# Side-chain swaps in a minibinder against a Protea enzyme

The target is ADP-ribosyl cyclase/cyclic ADP-ribose hydrolase from *Protea cynaroides*.

Target sequence: MVPDWGSSASVTTTFTTGSLCSDVFLNFRGEDTRNNFTAFLNLVLKGRGIDVFVDSKKLWTGVAIGPALHKAIEGSKIFIPVFSQNYARSKWCLMELVQIAQCYISKGQMVVPIFFHVKPSHVRNQTGSFIKAFQEHEKNSDPKIVESWKRALKVVGDLKGEFIDQHT

Starting binder sequence: ESDDDLRDDFFEAFREFIRISDEVYESFDDDDDDDDDDAAARFAAVFSRLSSDAARRLARALAILVEFMREVIRERDRE

All structures and binding effects here are computed predictions; none is measured.

## Trial 1: Tyr25Thr

Should I prioritize Tyr25Thr when choosing which binders to make?

Prediction: Yes, binding is expected to rise. The starting binder cannot be placed reliably on the target, whereas this variant can, with Thr25 in its first helix resting against target Asn36. A smaller polar side chain may fit this loop more easily than tyrosine's ring. The variant becomes the reference, the design on which further swaps are made.

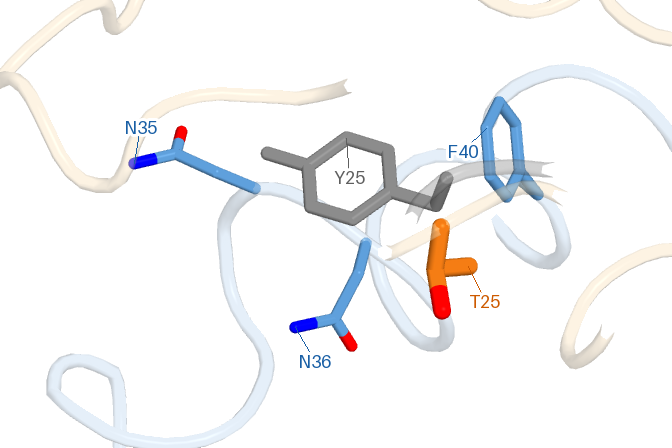
Tyr25Thr, with the old side chain gray, the new one orange, and target Asn35, Asn36 and Phe40 blue. These views use one predicted model apiece and draw its polar contacts as dashes; the description keeps to bonds found in a majority of the models.

## Trial 2: Ala39His + Ala40Ile + Val66Met

Do these swaps reduce binding to the target?

Prediction: Yes, modelled binding drops sharply, so the reference stays. In the binder's second helix, Ala39 grazes target Ala39 and Ala40 meets target Leu43; in its third, Val66 lies against target Arg48 and Ile50. The variant has no dependable placement. All three side chains grow, so crowding is plausible, but no single swap can be blamed.

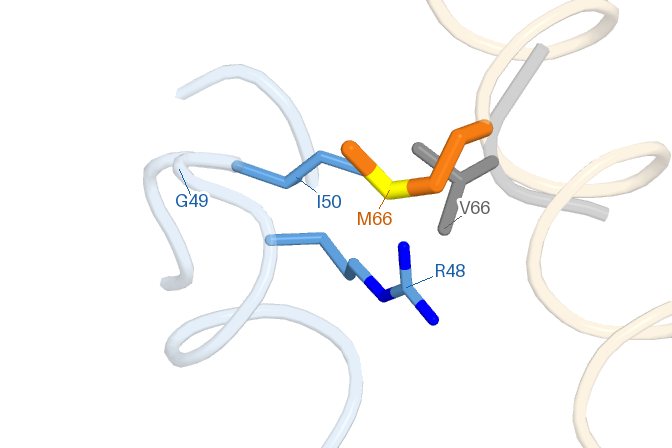
Val66Met beside target Arg48, Gly49 and Ile50.

## Trial 3: Phe10Tyr + Arg70Gln

Would this variant bind better or worse than the reference?

Prediction: Worse in the model, and it is set aside. Binder Phe10 touches target Val112, and binder Arg70 hydrogen-bonds to the backbone of target Arg48. After the swaps, the docking becomes uncertain. A hydroxyl may be unwelcome beside valine, or the shorter glutamine may not reach the backbone.

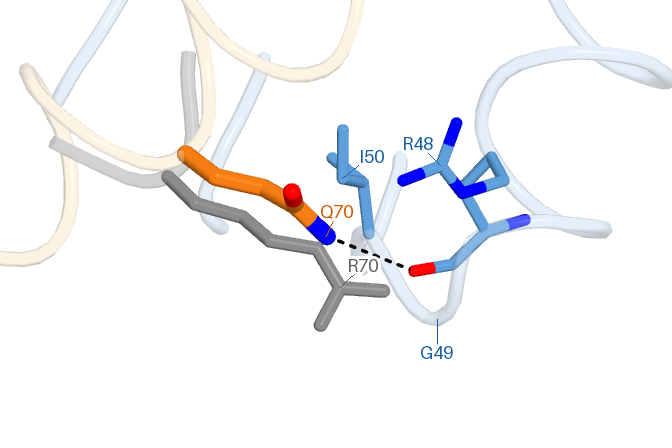
Arg70Gln beside target Arg48, Gly49 and Ile50.

## Trial 4: Asp22Ser + Ala39Pro

Will this pair let the binder engage the target more strongly?

Prediction: Yes, stronger binding is predicted, and both swaps are kept. Binder position 22 trades a hydrogen bond with target His117 for packing against Ile164, while binder Pro39 makes no lasting contact. Binder Thr25 gains target Phe37 and Phe40, and binder Leu62 gains target Arg48. The helices may settle more favorably, through either swap or both.

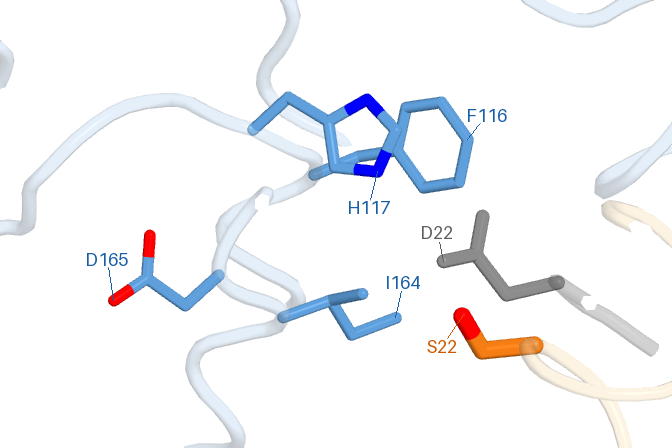
Asp22Ser with target Phe116, His117, Ile164 and Asp165.

## Trial 5: Arg70Glu

Should Arg70Glu be a priority for making?

Prediction: No, computed binding falls steeply, and the reference keeps Arg70. With the hydrogen-bond donor to target Arg48's backbone replaced, no convincing bound arrangement emerges. Charged glutamate cannot donate to a backbone carbonyl, and it adds negative charge to an already acidic binder; either could explain the loss.

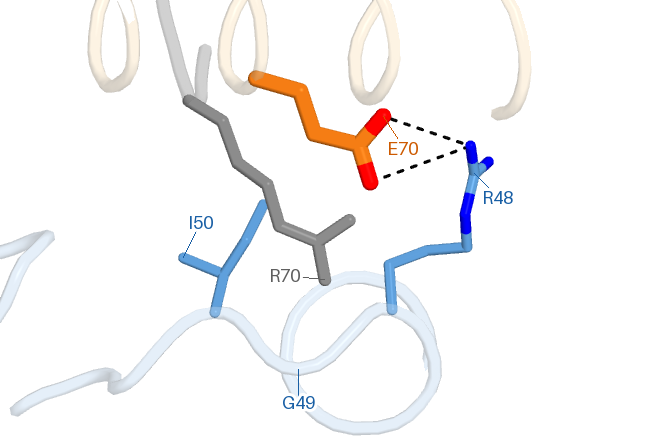
Arg70Glu near target Arg48, Gly49 and Ile50.

## Trial 6: Arg15Glu + Val66Glu

Does this pair reduce binding?

Prediction: Yes, a large reduction is expected, and neither swap is kept. In the reference, Arg15 forms a salt bridge with target Glu162, and Val66 packs against target Arg48 and Ile50. The variant cannot be docked with confidence. Burying a charge against isoleucine could be costly, though that effect is not separated from the change at position 15.

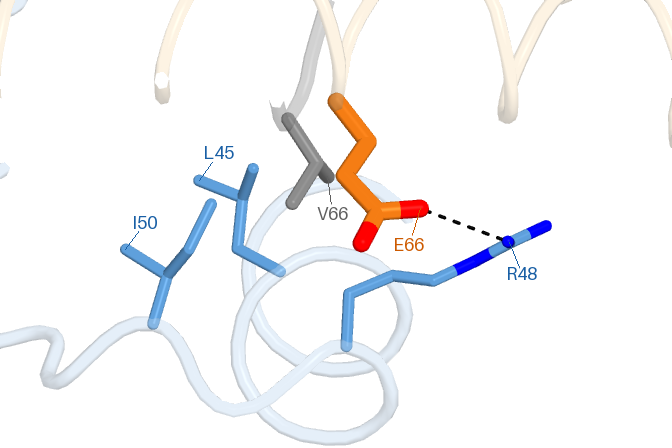
Val66Glu with target Leu45, Arg48 and Ile50.

## Trial 7: Ser22Leu + Met69Ala

Would these swaps leave binding better or worse?

Prediction: Far worse as modelled, so the reference stands. Binder Met69 reaches a hydrophobic cluster of target Val24, Leu45, Ile50 and Ile78, while binder Ser22 sits against target Ile164. The variant's position on the target is unresolved. Alanine probably leaves a hollow in the cluster, and leucine may crowd the serine's site.

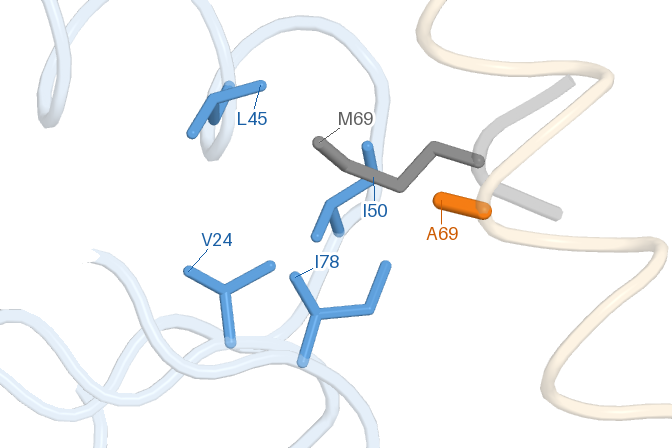
Met69Ala among target Val24, Leu45, Ile50 and Ile78.

## Trial 8: Phe14Leu + Val66Ala

Will this variant engage the target more strongly?

Prediction: No, it is expected to bind less strongly and is dropped. Binder Phe14 contacts target strand residues Ile80 and Ile114, plus Val112, whereas Leu14 meets only target Glu162. Binder Ala66 retains target Arg48 but loses Ile50, and binder Thr25 loses target Phe37 and Phe40. Thinner hydrophobic packing is a likely cause, with each swap's share unknown.

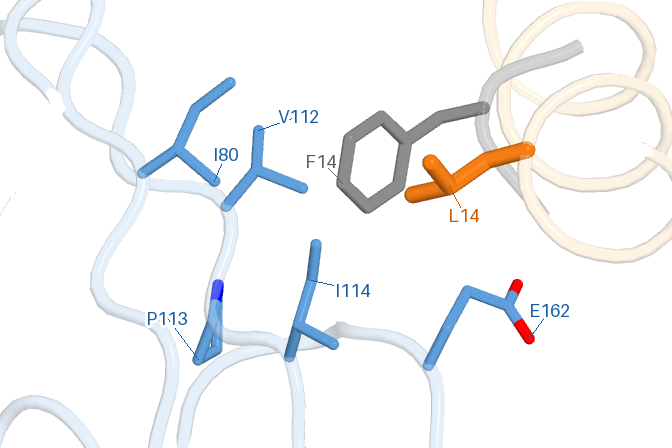
Phe14Leu with target Ile80, Val112, Ile114 and Glu162.

## Trial 9: Ile18Ala + Ser21Phe + Leu62Val

Should I prioritize this triple swap?

Prediction: Yes, predicted binding rises, making this the new reference. Binder Ser21 touches only target Phe40, but Phe21 also reaches target Asn36, Phe37 and Phe116. Binder Ala18 keeps target Ile164 while giving up Phe37, Ile114 and Glu162, and binder Val62 preserves the contacts with target Val44 and Arg48. The new ring plausibly suits this aromatic patch, with alanine making room, although the gain belongs to the trio.

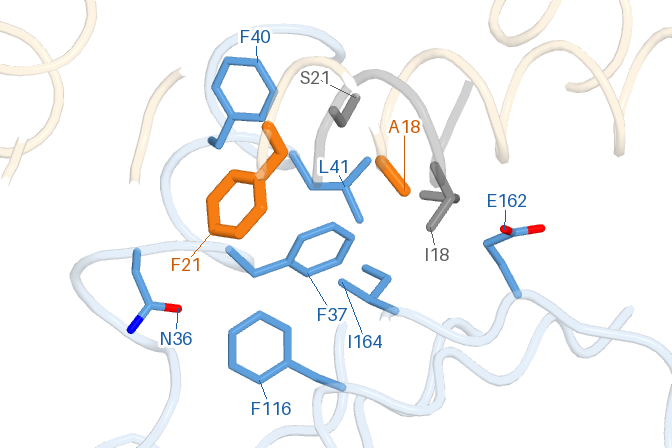
Ile18Ala + Ser21Phe with target Asn36, Phe37, Phe40, Phe116, Glu162 and Ile164.

## Trial 10: Arg15Gln + Ala55Leu

Do these swaps weaken binding?

Prediction: Yes, greatly in the model, and both are discarded. Binder Gln15 loses the salt bridge to target Glu162 and only brushes His117. Binder position 55 has no stable target contact before or after. The binder shifts, and its Phe17 leaves target Leu41 and Val44. That disturbed packing may explain the loss, but its trigger is unclear.

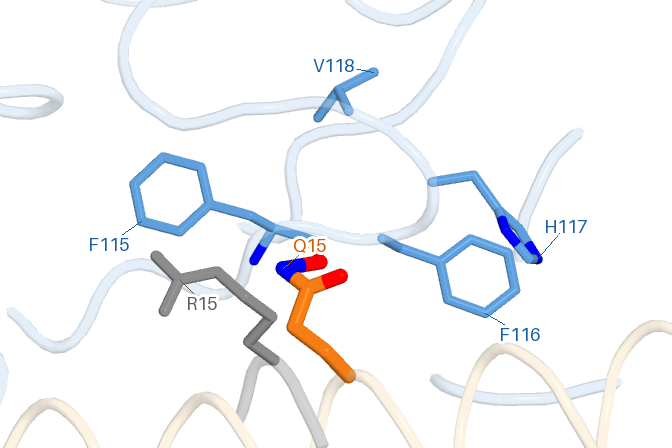
Arg15Gln near target Phe115, Phe116, His117 and Val118, with the old binder overlaid on the new pose.

## Trial 11: Phe11Asn + Arg42Trp

Would this variant bind better or worse than the reference?

Prediction: Worse, as computed, so the reference is unchanged. Binder Phe11 lies across target Lys160 and Gly161, whereas Asn11 scarcely reaches the lysine. Binder Arg42 hydrogen-bonds to target Asn35's backbone, while Trp42 finds no consistent partner. Either lost loop contact could matter.

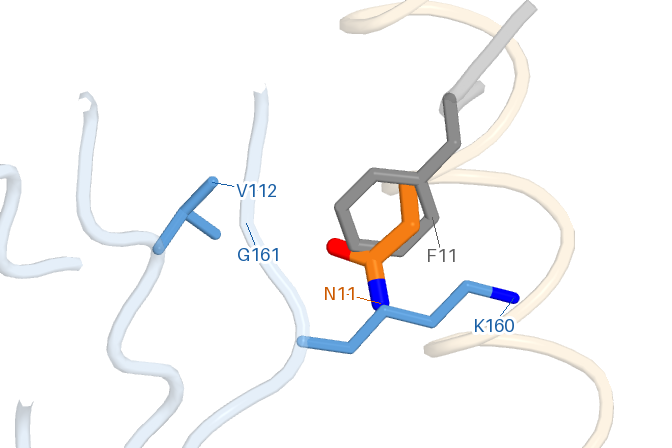
Phe11Asn beside target Val112, Lys160 and Gly161.

## Trial 12: Arg15Tyr + Ala40Val

Will this pair strengthen the binder's hold?

Prediction: No, the expected hold is much weaker, and neither swap carries forward. Binder Tyr15 still rests on target Glu162, without a salt bridge, and binder position 40 only skims target Leu43 with either side chain. These modest contact changes do not explain so large a drop.

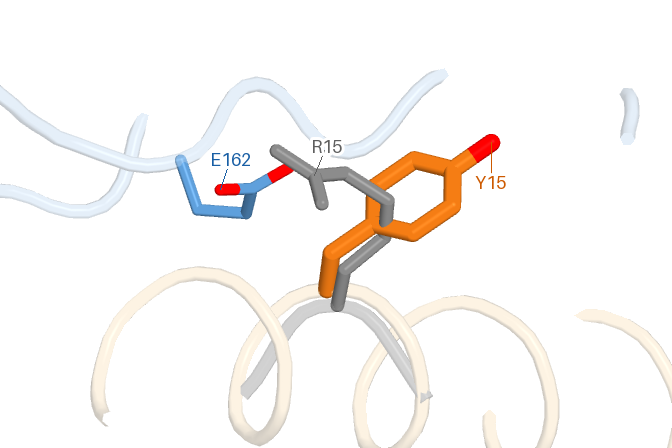
Arg15Tyr beside target Glu162.

## Trial 13: Phe14Leu + Arg15Asp

Should I prioritize a binder with this pair?

Prediction: Yes, modelled binding rises, and both swaps enter the reference. Binder Leu14 keeps target Ile114 and Glu162 but loses Leu41 and Val112. Binder Asp15 packs against target Glu162, replacing the salt bridge with neighboring like charges, and binder Ala18 gains contact with that glutamate. The contacts offer no clear reason for the improvement. They do suggest that the salt bridge is dispensable here, so its loss alone is a poor explanation for trials 6, 10 and 12.

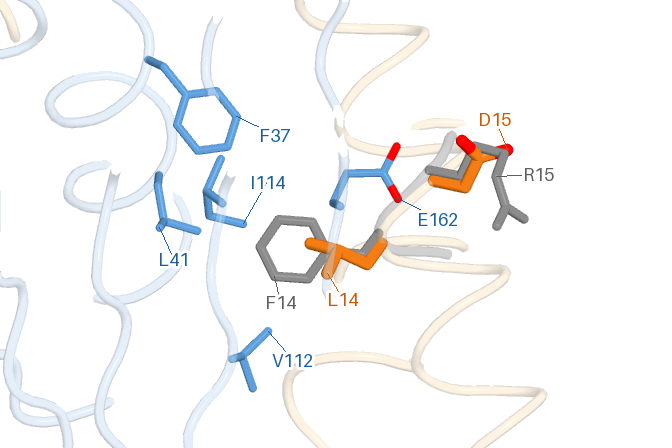
Phe14Leu + Arg15Asp with target Phe37, Leu41, Val112, Ile114 and Glu162.

## Trial 14: Ala63Asn + Val72Ile

Does this pair reduce binding?

Prediction: No, predicted binding roughly holds, and the reference stays. Binder Asn63 hydrogen-bonds to target Arg48, which alanine hardly reaches. Binder Ile72 meets target Ile78 and Met110, just as valine does. The new hydrogen bond may merely replace bonds to water.

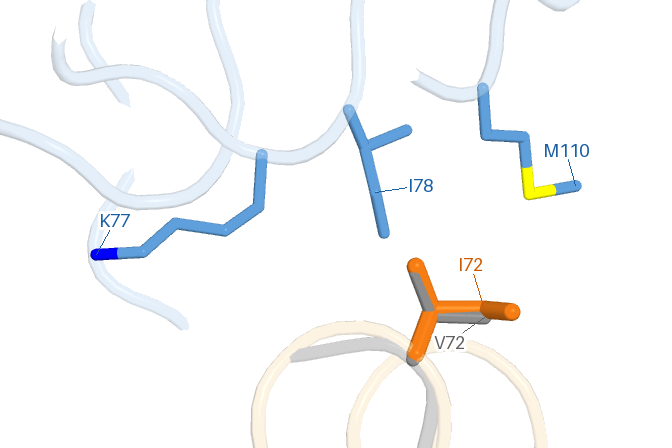
Val72Ile beside target Lys77, Ile78 and Met110.

## Trial 15: Val62Ser + Val72Ile

Would this variant bind better or worse?

Prediction: Neither; computed binding is about the same, and the swaps are not adopted. Binder Ser62 keeps target Arg48 but loses Val44, while binder Ile72 again touches target Ile78 and Met110. A new hydrogen bond from binder Ala59's backbone to target Arg48 may offset the lost packing.

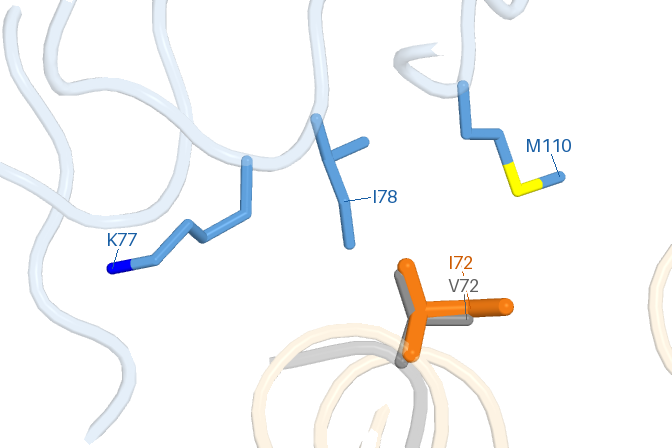
Val72Ile with target Lys77, Ile78 and Met110.

## What the target wants

The best design is that of trial 13, carrying Phe14Leu + Arg15Asp + Ile18Ala + Ser21Phe + Asp22Ser + Tyr25Thr + Ala39Pro + Leu62Val. It is predicted to bind far better than the start, with moderate confidence in its interface.

Final sequence: ESDDDLRDDFFEALDEFARIFSEVTESFDDDDDDDDDDPAARFAAVFSRLSSDAARRLARAVAILVEFMREVIRERDRE

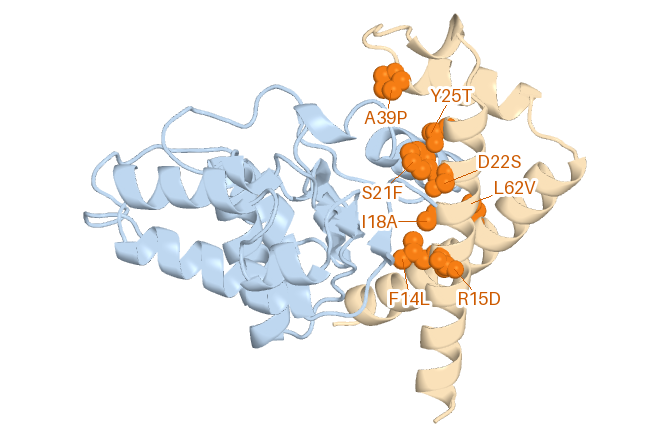
The final complex, with the target pale blue, the binder pale orange, and side chains changed from the start as orange spheres.

The predictions favor a broad hydrophobic face. Binder Phe17, Phe21, Phe43, Phe47 and Leu58 gather around target Phe40. Binder Phe10, Phe11 and Leu14 cover target Met110, Val112, Ile114 and Lys160 through Glu162. Small residues at binder positions 18, 22 and 25 accompany the gains, although only Thr25 is tested alone.

On the binder's third helix, the models favor nonpolar Val66 and Met69 against target Leu45, Ile50 and Ile78, with Arg70 donating a hydrogen bond to target Arg48's backbone. Binder Arg76 adds backbone hydrogen bonds to target Lys107 and Gly108, and binder Asp77 pairs with target Lys77. Binder positions 62, 63 and 72 appear tolerant of the swaps tried, while position 15 follows no simple charge rule.

The clearest swap to avoid is Arg70Glu. Less directly, because they are tested alongside other swaps, the predictions also discourage shrinking binder Met69, replacing Val66, or making Phe10 or Phe11 more polar.